User: The target is human lysosomal thioesterase PPT2: SYKPVIVVHGLFDSSYSFRHLLEYINETHPGTVVTVLDLFDGRESLRPLWEQVQGFREAVVPIMAKAPQGVHLICYSQGGLVCRALLSVMDDHNVDSFISLSSPQMGQYGDTDYLKWLFPTSMRSNLYRICYSPWGQEFSICNYWHDPHHDDLYLNASSFLALINGERDHPNATVWRKNFLRVGHLVLIGGPDDGVITPWQSSFFGFYDANETVLEMEEQLVYLRDSFGLKTLLARGAIVRCPMAGISHTAWHSNRTLYETCIEPWLS

The starting antibody Fv, numbered sequentially along each chain, is: VH: QVQLVQSGAEVKKPGSSVKVSCKASGGTFSSYAISWVRQAPGQGLEYLGYIIPIFGTANYNEKFKGRVTITADKSTSTAYMELSSLRSEDTAVYYCARVDYDEFGSFGMDVWGQGTMVTVSS VL: DVVMTQSPLSLPVTLGQPASISCRSSQSLVYSDGNTYLNWFQQRPGQSPRRLIYKVSDRDSGVPDRFSGSGSGTDFTLKISRVEAEDVGVYYCMQGTHWPYTFGQGTKLEIK

Every structure and effect on binding here comes from computation, not experiment.

The first candidate changes heavy Phe107 to Tyr, Gly108 to Ala and Met109 to Phe. Of these, only Phe107 touches the target, at Trp135. Is binding tighter, looser or the same?

Expert: About the same, as predicted, so the starting sequence remains the working design. Heavy Tyr107 adds target Ser133, heavy Ala108 grazes target Trp135, and heavy Phe109 makes no lasting contact.

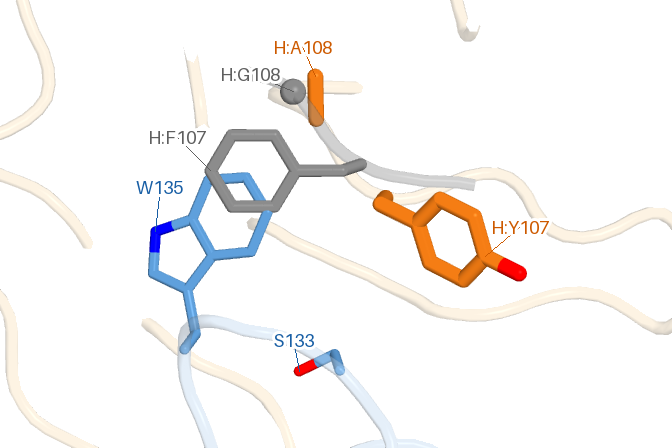
Heavy Phe107 to Tyr and Gly108 to Ala, with old side chains gray, new ones orange, and target Ser133 and Trp135 blue. The close-ups each come from a single predicted structure, whose polar contacts are dashed; the description keeps to bonds found in a majority of the models.

User: Light Gly96 just brushes target Pro134. Would Gly96 to Met make a stronger or weaker binder?

Expert: Weaker, the prediction suggests. The methionine finds no steady partner, the antibody shifts, and heavy Tyr50 loses its hydrogen bond to the backbone of target Trp135. There is probably too little room for a long side chain.

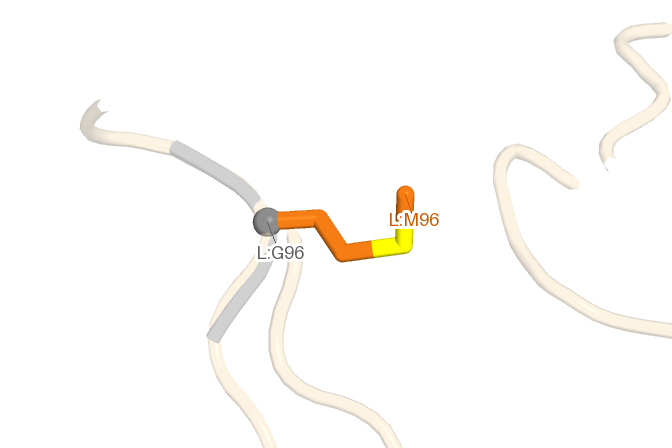
Light Gly96 to Met, with the old binder laid onto the new pose.

User: Heavy Tyr50 makes that bond and lies against target Trp135 and Phe139, while light Tyr31 touches target Pro134. Does heavy Tyr50 to Leu with light Tyr31 to Ile reduce affinity?

Expert: Yes, predicted affinity falls sharply, and no reliable binding arrangement emerges. Losing both rings and the hydrogen bond may be responsible, but the substitutions cannot be judged separately.

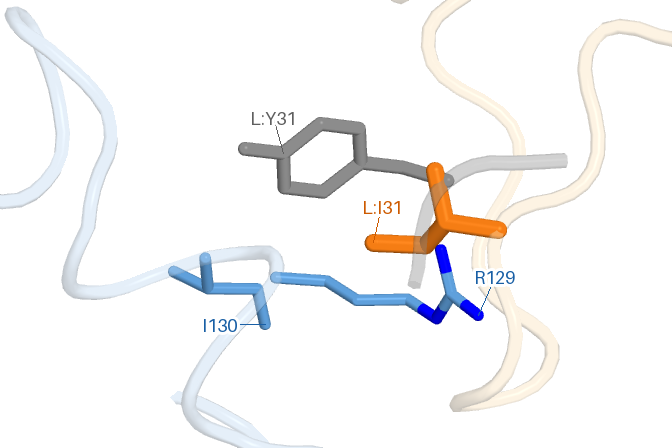
Light Tyr31 to Ile near target Arg129 and Ile130, with the old binder laid onto the new pose.

User: Heavy Tyr50 to Trp and Phe107 to Tyr alter two rings touching target Trp135. Do they loosen the antibody's hold?

Expert: Yes, the modelled hold is far weaker, and the antibody cannot be placed with confidence. Heavy Tyr107 is tolerated in the first candidate, so suspicion falls on heavy Trp50, which is bulkier than tyrosine and lacks its hydroxyl.

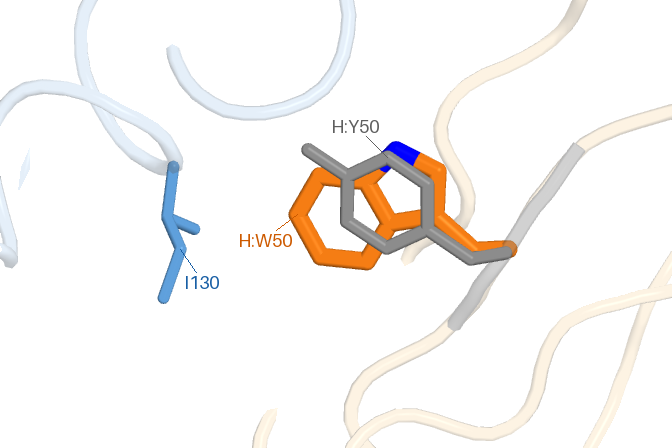
Heavy Tyr50 to Trp near target Ile130, with the old binder laid onto the new pose.

User: What is the verdict on heavy Gly105 to Ser with Phe107 to Tyr? The glycine has no regular contact, and the phenylalanine rests on target Trp135.

Expert: Tighter, by prediction, and this becomes the working design. Heavy Tyr107 covers target Ser133, Pro134 and Trp135, while heavy Ser105 stays out of contact. The broader packing may help, though Tyr107 brings no clear gain in the first candidate, so its neighbours may matter.

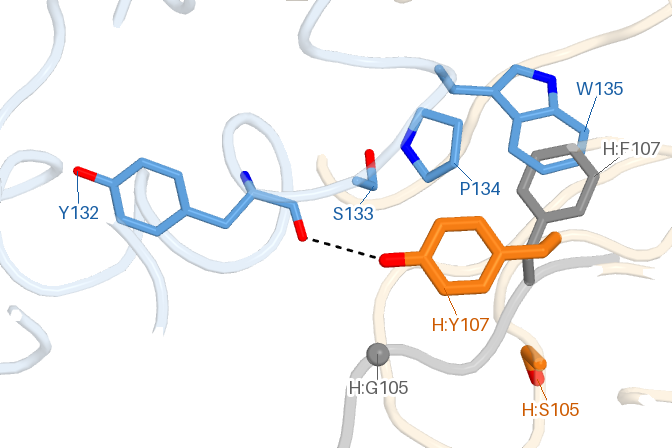
Heavy Phe107 to Tyr and Gly105 to Ser, with target Tyr132, Ser133, Pro134 and Trp135.

User: Heavy Thr57 touches target Leu46 and Phe139, and light Tyr101 touches target Trp135. Would heavy Thr57 to Ala, heavy Ser105 to Gly and light Tyr101 to Arg bind more strongly or weakly?

Expert: More strongly, in the prediction, and all three carry forward. Light Arg101 still lies against target Trp135 and adds a salt bridge to target Glu138, which also accepts a hydrogen bond from heavy Tyr50. Heavy Ala57 keeps target Phe139. Target Arg129 gains a salt bridge with heavy Glu103 and a backbone hydrogen bond with heavy Tyr107. Charge pairing plausibly helps, although no substitution is isolated.

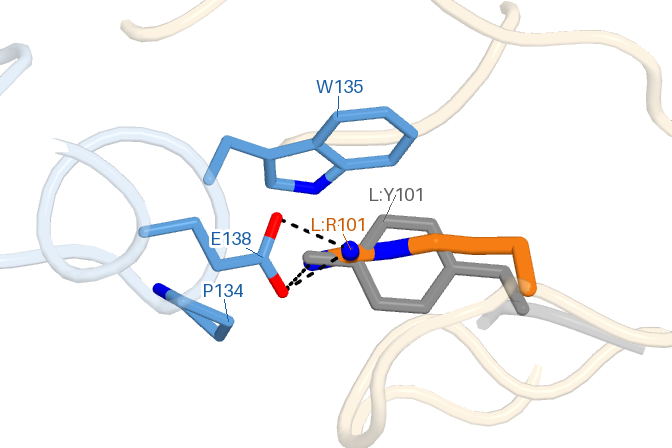
Light Tyr101 to Arg, with target Pro134, Trp135 and Glu138.

User: Heavy Tyr101 rests on target Arg129 and Ile130. Does heavy Tyr101 to Trp reduce affinity when combined with two reversals, heavy Ala57 to Thr and light Arg101 to Tyr?

Expert: Yes, computed affinity drops. Heavy Trp101 keeps those contacts and hydrogen-bonds to target Ser133, and heavy Thr57 regains target Leu46. However, the salt bridge and hydrogen bond to target Glu138 disappear, which probably outweighs the gains.

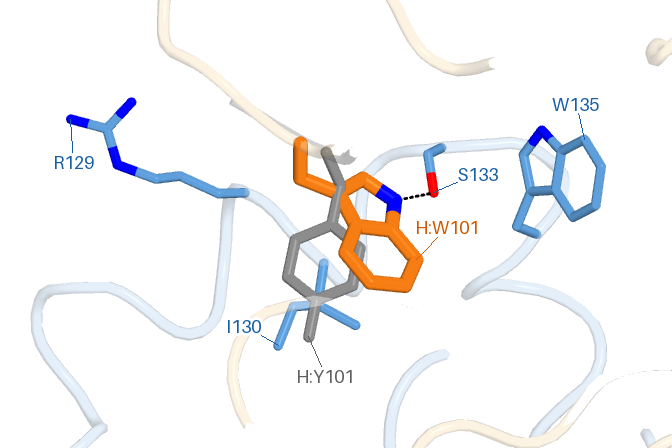
Heavy Tyr101 to Trp, with target Arg129, Ile130, Ser133 and Trp135.

User: Light Thr97 only skims target Pro134. Does light Thr97 to Tyr, again with heavy Ala57 to Thr and light Arg101 to Tyr, weaken the hold?

Expert: Yes, the predicted hold is reduced. Light Tyr97 hardly reaches target Pro134 either, so its ring seems to offer nothing to replace the polar links lost at target Glu138 and Arg129.

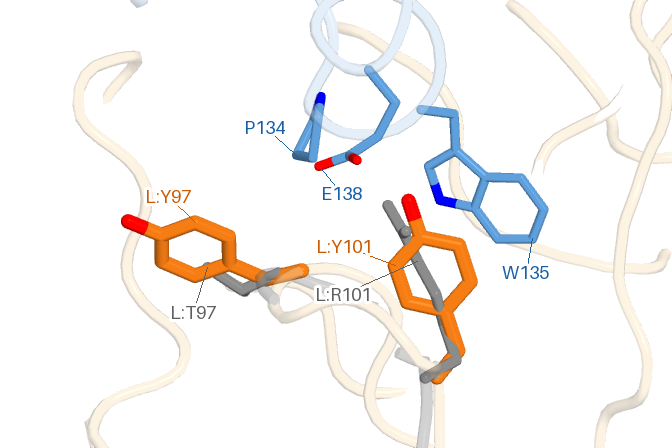
Light Arg101 to Tyr and Thr97 to Tyr, with target Pro134, Trp135 and Glu138.

User: Heavy Glu103 pairs with target Arg129. Give a verdict on heavy Glu103 to Tyr plus the same two reversals: tighter, looser or unchanged?

Expert: Much looser, as computed, with no trustworthy pose to read contacts from. Removing the acid near target Arg129 may compound the loss of light Arg101.

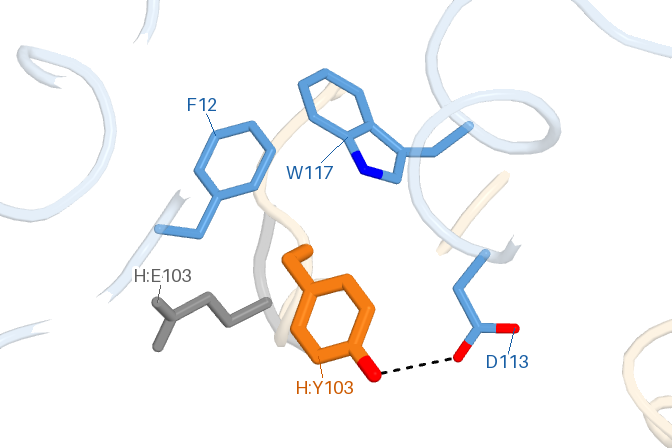
Heavy Glu103 to Tyr near target Phe12, Asp113 and Trp117, with the old binder laid onto the new pose.

User: Heavy Ser35 grazes target Trp135. Would heavy Ser35 to His, with those same reversals, be stronger or weaker?

Expert: Far weaker, the prediction indicates. Heavy His35 still only grazes target Trp135, and although light Tyr101 bonds to that residue's backbone, the polar links to target Glu138 and Arg129 go. Histidine may fit poorly here, but the contacts do not explain so large a drop.

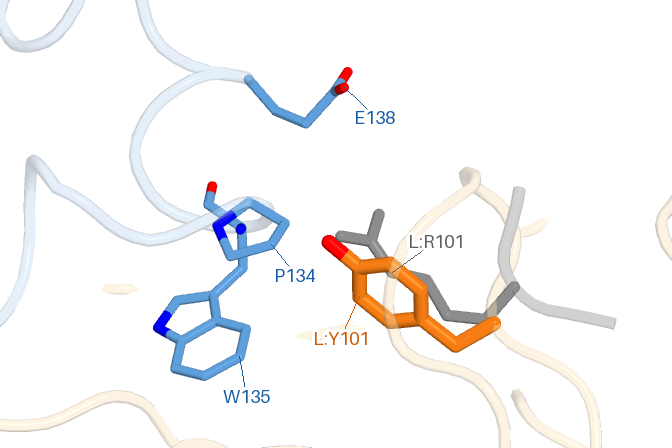
Light Arg101 to Tyr, with target Pro134, Trp135 and Glu138.

User: In the working design, heavy Tyr101 touches target Arg129 and Ile130, light Tyr31 touches target Ser133 and Pro134, and light Ser32 bonds to the backbone of target Asn156. Do heavy Tyr101 to Phe, light Tyr31 to Trp and light Ser32 to Arg reduce affinity?

Expert: No, they raise predicted affinity, and all three join the working design. Heavy Phe101 adds target Ser133 and Trp135, and the larger light Trp31 adds target Tyr132, Gln137 and Ala157. Light Arg32 lies along target Asn156, Ala157 and Ser159, bonding to the Ala157 backbone. Together, the wider coverage apparently outweighs placing a positive charge near target Arg168 and losing the polar links to target Arg129.

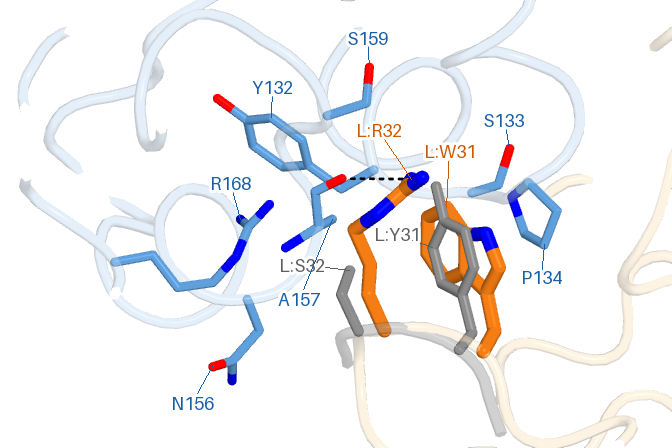
Light Tyr31 to Trp and Ser32 to Arg, with target Tyr132, Ser133, Pro134, Asn156, Ala157, Ser159 and Arg168.

User: Heavy Phe101 now spans target Arg129, Ile130, Ser133 and Trp135, while heavy Phe104 has no steady partner. Do heavy Phe101 to Leu and Phe104 to Tyr lessen the hold?

Expert: Yes, the modelled hold weakens. Heavy Leu101 keeps only target Ile130 and Trp135, and heavy Tyr104 remains unengaged. A flat ring probably fills this site better than a branched side chain.

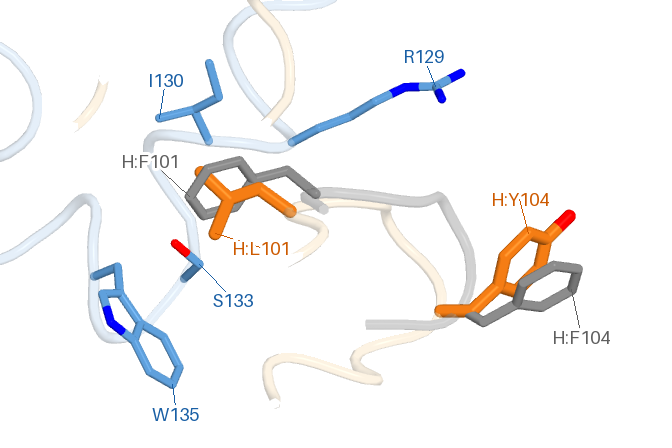
Heavy Phe101 to Leu and Phe104 to Tyr, with target Arg129, Ile130, Ser133 and Trp135.

User: Heavy Gly56 hydrogen-bonds through its backbone to target Arg43. Is Gly56 to Glu tighter, looser or the same?

Expert: About the same in the prediction, so glycine stays. The backbone bond survives, and the glutamate forms no salt bridge with target Arg43, which may be why it adds little.

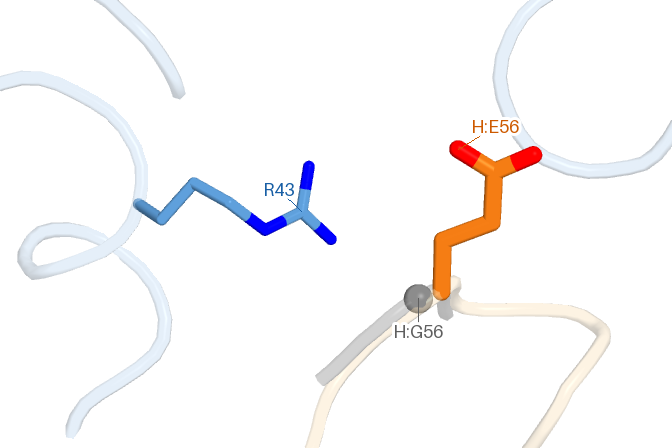
Heavy Gly56 to Glu, with target Arg43.

User: Neither heavy Phe104 nor light Lys55 consistently meets the target. Would heavy Phe104 to Tyr with light Lys55 to Glu be stronger or weaker?

Expert: Neither; predicted binding is about equivalent, and the pair is not kept. Both new side chains remain out of contact, which likely explains it.

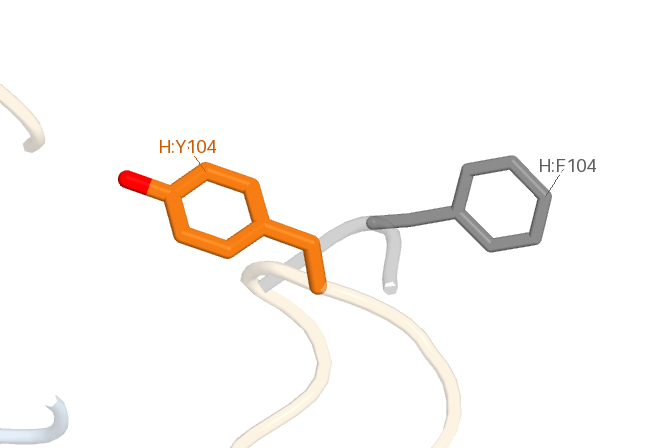
Heavy Phe104 to Tyr, with no target residue close enough to draw.

User: Heavy Asp102 lightly brushes target Arg129. Does heavy Asp102 to Gly, with heavy Phe104 to Tyr, reduce affinity?

Expert: No, computed affinity stays about level, and the working design stands. Heavy Gly102 also just brushes target Arg129, and heavy Tyr104 has no partner, suggesting that neither position contributes much.

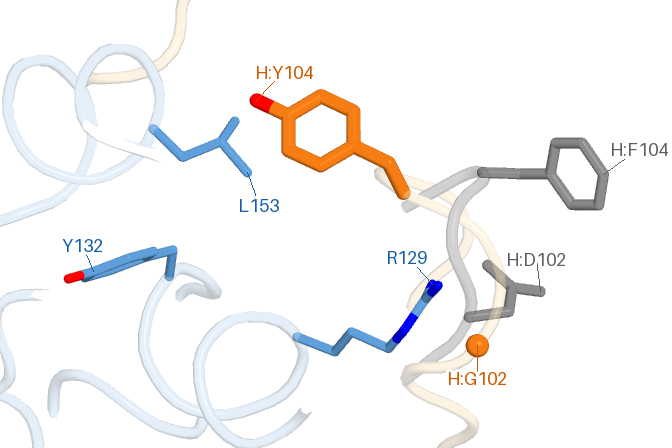
Heavy Asp102 to Gly and Phe104 to Tyr, with target Arg129, Tyr132 and Leu153.

User: Which design comes out best, and what does this target want?

Expert: The best carries heavy Thr57 to Ala, Tyr101 to Phe and Phe107 to Tyr, with light Tyr31 to Trp, Ser32 to Arg and Tyr101 to Arg. It has a confidently modelled interface and is predicted to bind far better than the start: VH: QVQLVQSGAEVKKPGSSVKVSCKASGGTFSSYAISWVRQAPGQGLEYLGYIIPIFGAANYNEKFKGRVTITADKSTSTAYMELSSLRSEDTAVYYCARVDFDEFGSYGMDVWGQGTMVTVSS VL: DVVMTQSPLSLPVTLGQPASISCRSSQSLVWRDGNTYLNWFQQRPGQSPRRLIYKVSDRDSGVPDRFSGSGSGTDFTLKISRVEAEDVGVYYCMQGTHWPRTFGQGTKLEIK

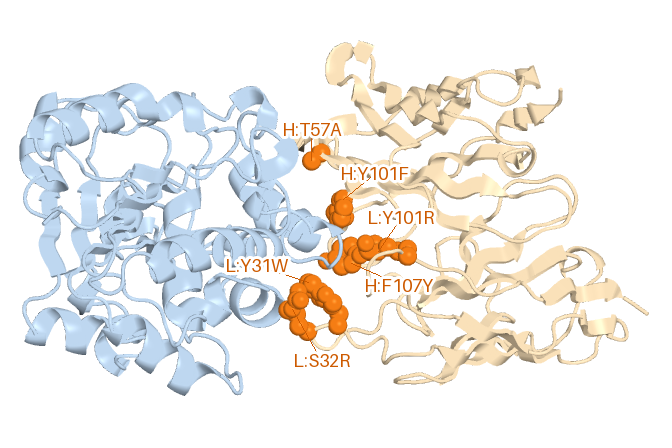
The final complex, with the target pale blue, the binder pale orange and the substituted side chains as orange spheres.

The predictions favor surrounding target Pro134 and Trp135 with aromatic rings: tyrosine at heavy 50 and 107, phenylalanine at heavy 101 and tryptophan at light 31. They also favor arginine at light 101, opposite target Glu138, and at light 32, along target Asn156 and Ala157. These gains come in groups, so individual credit is uncertain. Heavy Ile52, Ile54 and Phe55, never varied, cover a hydrophobic patch including target Phe119, Ile130 and Phe139, with the small heavy Ala57 alongside.

The predictions argue against methionine at light 96 and leucine at heavy 101. From combined substitutions, they also discourage replacing heavy Tyr50, giving up light Arg101, or placing rings at heavy 35 and 103. The substitutions at heavy 56, 102 and 104 and light 55 appear to offer little.